# Side-chain replacements in a minibinder for a Ryr domain

Tryptophan, with its broad indole ring, is the most distinctive residue of this largely helical site, where it recurs among aliphatic and charged neighbors. The target is a ryanodine receptor Ryr domain-containing protein from the Terrabacteria group, and the binder has 94 residues. No binder here has been made or assayed, so structures and binding effects alike are predictions.

Target: MTKEIIEKLADLEHEQWVKWSKSVAHEVSLERRERWQAYWIPYSALSEEIKEQDRVWARKVLEVIENGTE

Starting binder: SDRDRDRDRGADDYAWMSPADAPEIASKLATLIMIVFRPKLEEMRRSGLSDAAIERFVRRRLRNLHPLVLREAIIKLRAWLADPEAGNAELDAN

Folding the sequences together gives this model.
């Protein structure tokens, strides 16, 4: 249950990041844009190391929802 | 990694709860929020709390979210309260 929720939240966080980064890609350096393109793939295709970065955010989301305050 | 450096550029305490780009993301996040709340929602109904009292609790818990996410969550909550069996089936499909 908790692990499943963390994965879904991490997947959603990745989707949000991809949408955001594509929307501002024209404003960043070509070098940065090229590095970002490597991560414009589904969450399921990310390495475990990169997935874990999204899980950090997912855990923060869950903490706010369960605790209700800042 | 380089991805992580750029993610924090526009962040505040709850930037992850403010999806700027798409109503679709806000709806998906609201669904996950409902899944997390469901055991508490069921407990509150079992305890006899009114729909209005349950909605007030959820609004208070979610008050610092992006307005679009809050709006989507309340829409889903009201649908669940009106028909919990159908609401649970929808949540279980996700």
């Amino acid at each position: 249950m908790t692990k499943e929720i963390i994965e879904k939240l991490a997947d959603l966080e990745h989707e949000q990041w991809v949408k955001w980064s594509k929307s501002v890609a024209h404003e960043v350096s070509l070098e940065r844009r090229e590095r970002w393109q490597a991560y414009w793939i589904p969450y399921s295709a990310l390495s475990e190391e990169i997935k874990e970065q999204d899980r950090v955010w997912a855990r923060k989301v869950l903490e706010v929802i369960e605790n209700g305050t800042e | 990694s380089d991805r992580d450096r750029d993610r924090d550029r526009g962040a505040d305490d709850y930037a992850w709860m403010s999806p700027a780009d798409a109503p679709e993301i806000a709806s998906k996040l609201a669904t996950l929020i409902m899944i997390v709340f469901r055991p508490k929602l069921e407990e509150m109904r079992r305890s006899g709390l009114s729909d209005a009292a349950i909605e007030r609790f959820v609004r208070r818990r979610l008050r610092n979210l992006h307005p679009l996410v809050l709006r989507e969550a309340i829409i889903k909550l009201r649908a669940w309260l009106a028909d919990p069996e159908a609401g649970n089936a929808e949540l279980d499909a996700n």

Each variant is built from, and compared with, the best design so far. All replacements are in the binder.

## Val36Leu

Val36, in the binder's second helix, rests against target Leu62 and Ile65. With leucine here, predicted affinity is far lower, so valine stays. No reliable pose emerges, and the extra carbon may simply not fit.

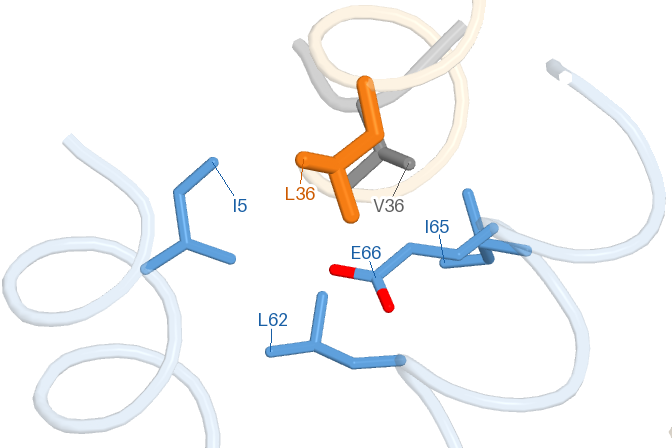
Val36Leu, with the old side chain gray, the new one orange, and target Ile5, Leu62, Ile65 and Glu66 blue. The close-ups each come from a single predicted structure, whose polar contacts are dashed; some don't hold up in repeat predictions, and the text doesn't count them.

## Leu32His

One turn earlier, histidine replaces Leu32, which lies against target Lys8 and Leu9. This variant is a much poorer predicted binder and is dropped. It cannot be placed with confidence, perhaps because a polar ring suits these hydrocarbon surfaces badly.

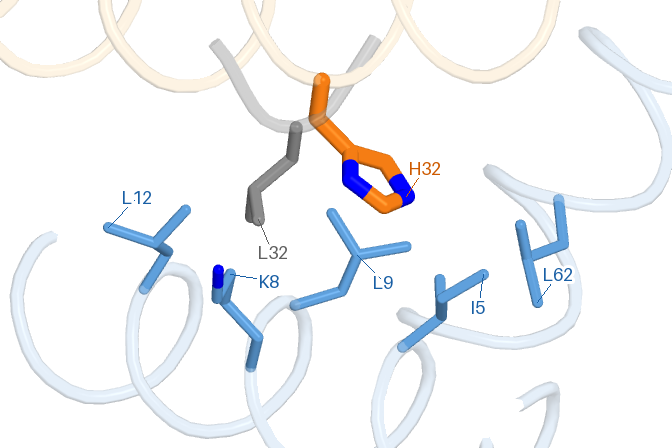
Leu32His among target Lys8, Leu9 and Leu12.

## Tyr14Phe

Phenylalanine removes the hydroxyl from loop residue Tyr14, which grazes target Val64. Predicted affinity is higher, and the replacement is kept. Binder Arg61 now leans on target Ile65, but Phe14 has no steady partner, so its contacts do not explain the gain.

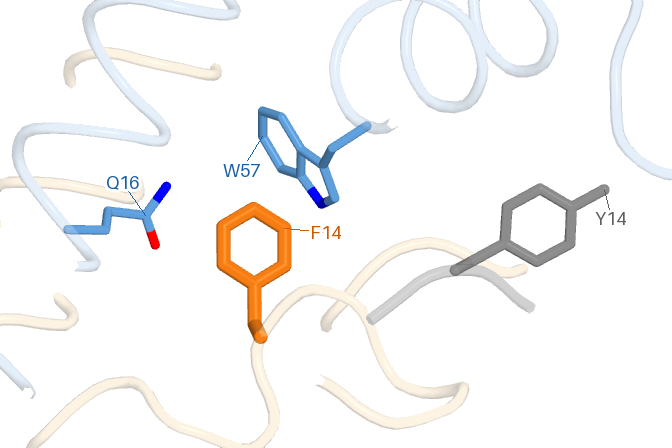
Tyr14Phe near target Gln16 and Trp57, with the old binder overlaid on the new pose.

## Leu65Phe

Binder Leu65, a loop residue that only brushes target Val64, becomes phenylalanine. The result is a far better predicted binder and is carried forward. The ring settles against target Val61, while binder Phe14 reaches target Lys60. The larger side chain probably covers nonpolar surface that leucine scarcely reaches.

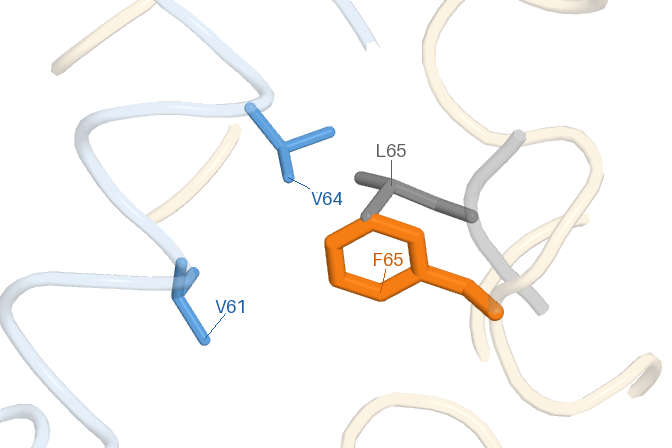
Leu65Phe beside target Val61 and Val64.

## Asp2Pro + Asp8Met

Proline replaces Asp2 in the opening loop, and methionine replaces Asp8 in the first helix. At this stage neither aspartate touches the target steadily. Predicted affinity rises, and both replacements are retained. Pro2 meets target Tyr39 and makes a backbone hydrogen bond to target Arg35, while Met8 lies across target Trp17 and Trp20. Nonpolar groups plausibly suit these aromatic partners, though the credit cannot be divided here.

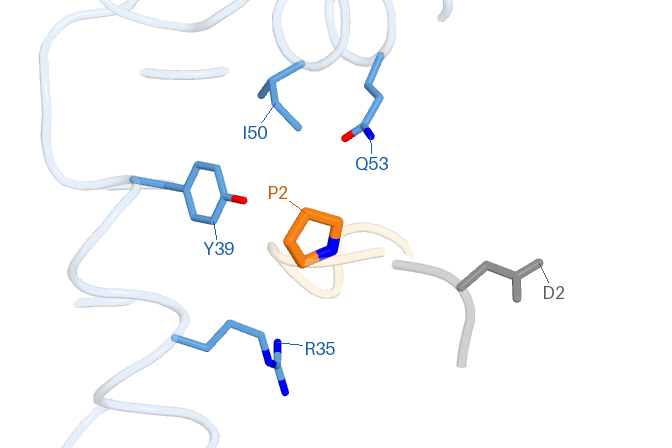
Asp2Pro near target Arg35 and Tyr39, with the old binder overlaid on the new pose.

## Trp16Pro

Loop residue Trp16, which contacts target Gln16 and Trp20, becomes proline. This gives a poorer predicted binder, so tryptophan remains. Proline reaches only Gln16, and binder Asp13 and Phe14 lose target Lys60. The indole may both supply surface and position the loop.

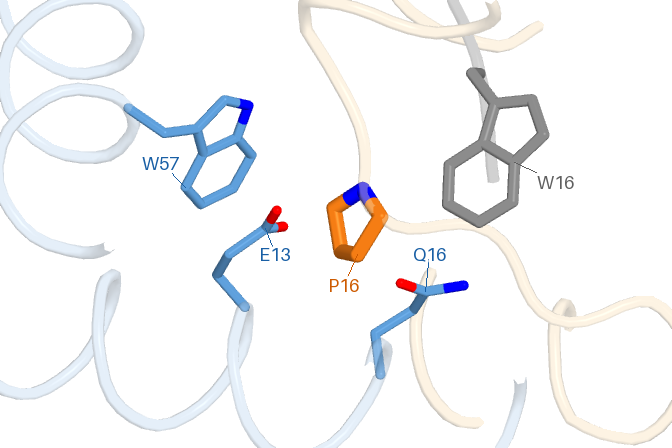
Trp16Pro near target Glu13, Gln16 and Trp57, with the old binder overlaid on the new pose.

## Met8Asp + Phe37Leu

Aspartate replaces Met8, which spans target Trp17 and Trp20, and leucine replaces second-helix Phe37, which touches target Ile65. Predicted affinity is about the same, and the pair is not adopted. Asp8 finds no steady partner, while Leu37 keeps the Ile65 contact, joined by binder Arg61. A loss and a gain may be cancelling.

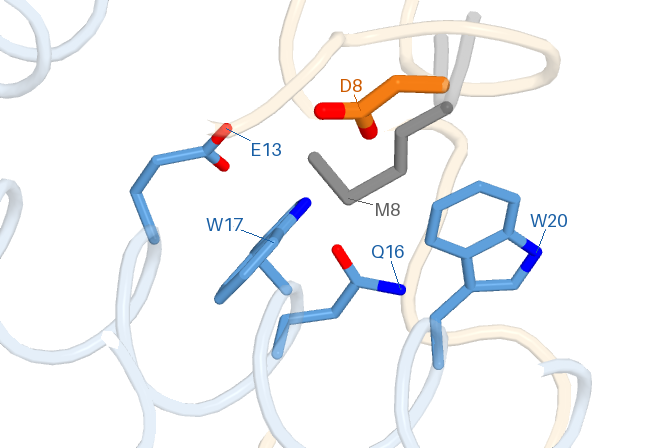
Met8Asp beside target Trp17 and Trp20.

## Phe14Tyr + Trp16Pro

Phe14, now against target Lys60, Val61 and Val64, reverts to tyrosine, while Trp16, against target Gln16 and Trp20, becomes proline. Predicted affinity is lower, and neither is kept. Of those partners, Tyr14 retains only Val64 and Pro16 only Gln16. Proline is unfavorable by itself, so tyrosine's share is uncertain.

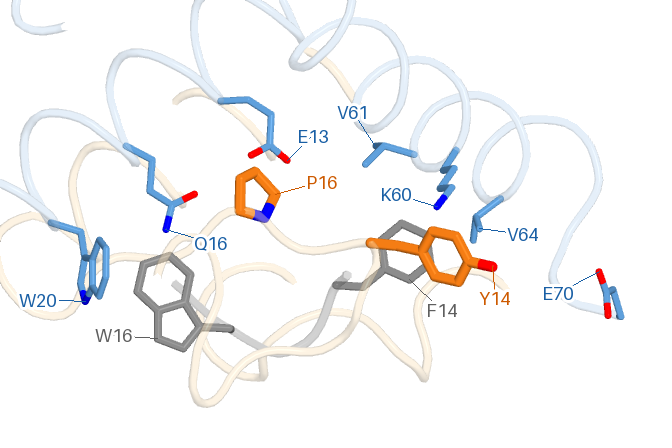
Phe14Tyr + Trp16Pro with target Gln16, Trp20, Lys60, Val61 and Val64.

## Met8Gln

Glutamine, similar in length but polar, takes the place of Met8 on target Trp17 and Trp20. The variant is a poorer predicted binder and is set aside. Gln8 only skims Trp20, and binder Pro2 and Arg3 lose hydrogen bonds. An amide probably matches the indoles less well than a thioether does.

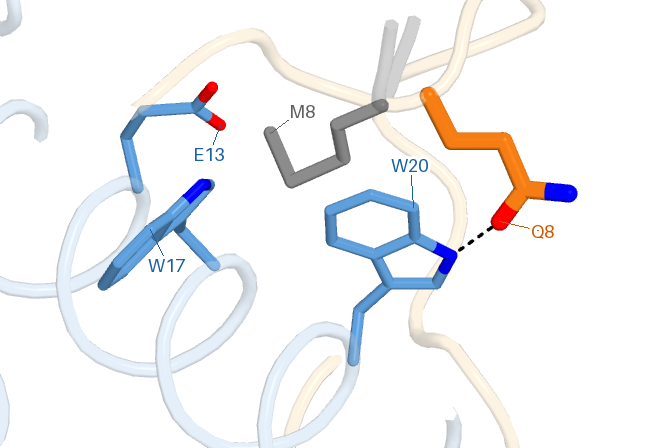
Met8Gln near target Glu13, Trp17 and Trp20.

## Ala20Gly + Phe37Leu

Loop residue Ala20, touching target Lys19, becomes glycine, and Phe37, touching target Ile65, becomes leucine. Predicted affinity hardly changes, so the best design so far stands. Gly20 loses its contact, whereas Leu37 still meets Ile65. Either both replacements matter little or their effects offset.

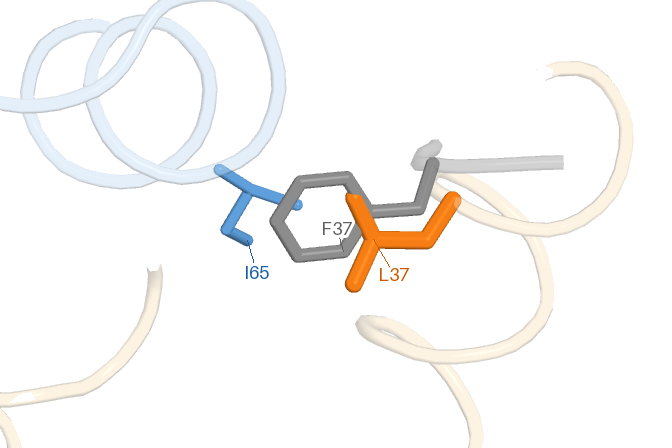
Phe37Leu beside target Ile65.

## Met8Leu

Leucine offers a branched, nonpolar alternative to Met8 against target Trp17 and Trp20. Predicted affinity is lower, and methionine stays. Leu8 reaches only Trp20, suggesting that length and flexibility matter as well as hydrophobicity.

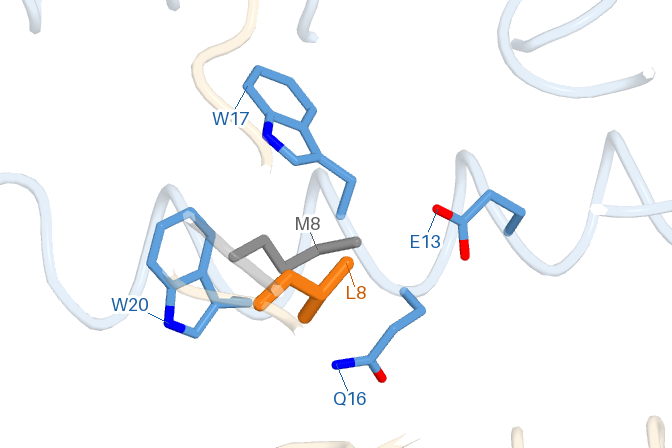
Met8Leu near target Trp17 and Trp20.

## Arg7Ala + Phe37Leu

Alanine replaces first-helix Arg7, which touches target Trp20 but sits near the like charge of target Arg32. Leucine again replaces Phe37 on target Ile65. The pair makes a better predicted binder and is carried forward. Ala7 has no steady contact, Leu37 holds Ile65, and binder Arg61 gains a hydrogen bond to the backbone of target Glu66. Relief of charge repulsion is plausible, but neither replacement is tested alone.

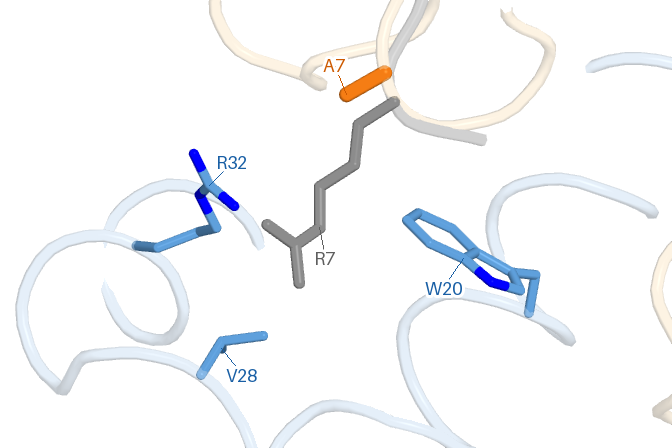
Arg7Ala near target Trp20, Val28 and Arg32.

## Asn64Ala

Loop residue Asn64, in glancing contact with target Thr69, is trimmed to alanine. Predicted affinity is essentially unchanged, and asparagine is retained. Alanine touches Thr69 just as lightly, so the amide seems to contribute little.

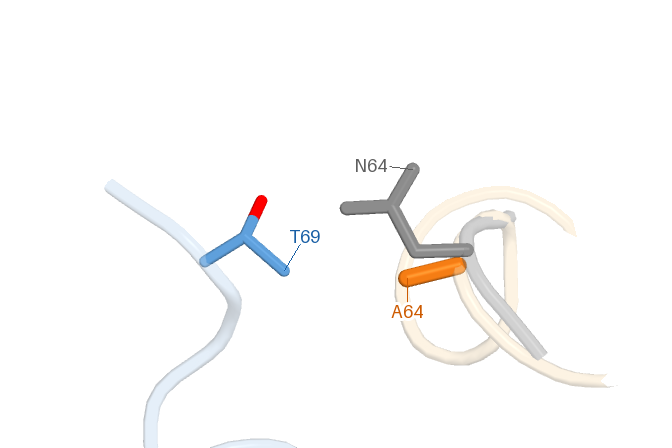
Asn64Ala beside target Thr69.

## Met8Asp

Aspartate, this time alone, replaces Met8 on target Trp17 and Trp20. The variant is a poorer predicted binder and is discarded. Asp8 contacts only Trp20, and a short, charged group probably covers the rings poorly. The earlier neutral pairing may reflect compensation by Phe37Leu, or the different surroundings with Arg7 present.

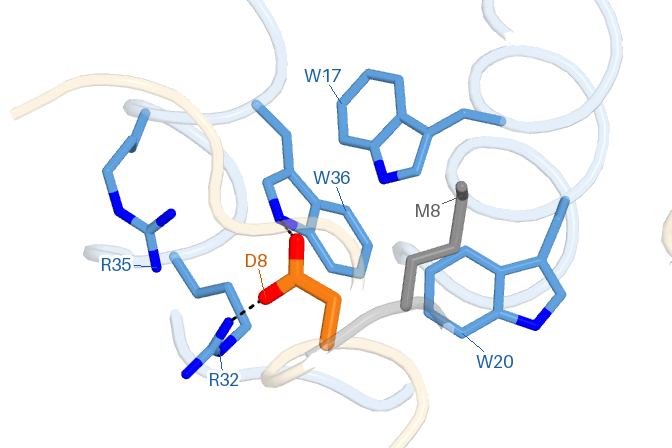
Met8Asp near target Trp17, Trp20 and Arg32, with the old binder overlaid on the new pose.

## Arg61Phe

Phenylalanine replaces third-helix Arg61, which touches target Ile65 and Gly68 and hydrogen-bonds to the target backbone at Ile65 and Glu66. Predicted affinity falls, so arginine stays. The ring contacts target Val64, Ile65, Gly68 and Thr69, but this packing apparently cannot repay the lost hydrogen bonds.

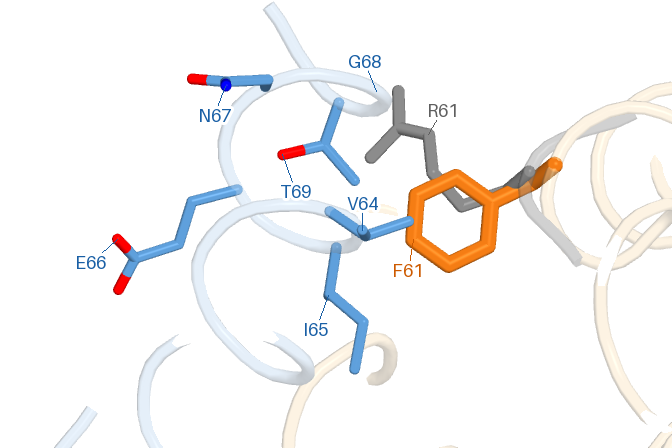
Arg61Phe beside target residues Val64 through Thr69.

## Trp16Asp + Leu37Tyr

Trp16, on target Gln16 and Trp20, becomes aspartate, and Leu37, on target Ile65, becomes tyrosine. Predicted affinity is far lower, and both are rejected. Asp16 scarcely reaches either partner, while Tyr37 keeps Ile65 and hydrogen-bonds to its backbone. Loss of the indole is a likely cause, consistent with Trp16Pro, although tyrosine may contribute.

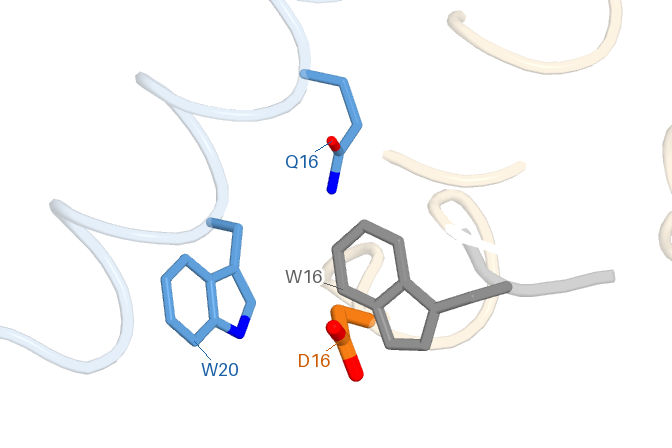
Trp16Asp near target Gln16 and Trp20, with the old binder overlaid on the new pose.

## What this target wants from a binder

The best design overall carries Asp2Pro + Arg7Ala + Asp8Met + Tyr14Phe + Phe37Leu + Leu65Phe. It is a far better predicted binder than the start, with a confidently modelled interface.

Final binder: SPRDRDAMRGADDFAWMSPADAPEIASKLATLIMIVLRPKLEEMRRSGLSDAAIERFVRRRLRNFHPLVLREAIIKLRAWLADPEAGNAELDAN

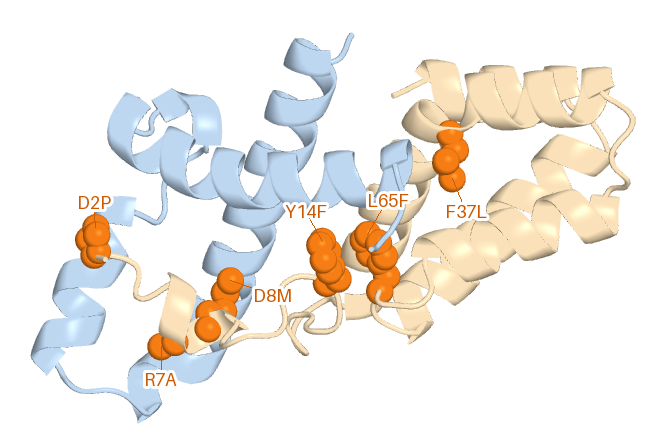
The final complex, with the target pale blue, the binder pale orange, and side chains that differ from the start as orange spheres.

The predictions favor nonpolar side chains sized to each patch. Binder Phe14 and Phe65 cover target Val61 and Val64. Flexible Met8 spans target Trp17 and Trp20, and bulky Trp16 meets target Gln16 and Trp20. Along the binder's second helix, Leu32 suits target Lys8 and Leu9, and compact Val36 suits target Leu62 and Ile65. Position 37 appears to accept leucine or phenylalanine.

Polar contacts complete the modelled interface. Binder position 61 favors arginine, which donates hydrogen bonds to the backbone where a target helix ends. Binder Arg3, Asp4, Arg9 and Asp13 form salt bridges with target Asp54, Arg32, Glu13 and Lys60, respectively, although no variant tests them directly.

The predictions argue against histidine at binder position 32, leucine at 36, phenylalanine at 61, removal of the indole at 16, and polar or branched substitutes at 8. More tentatively, they disfavor a positive charge at position 7, close to target Arg32.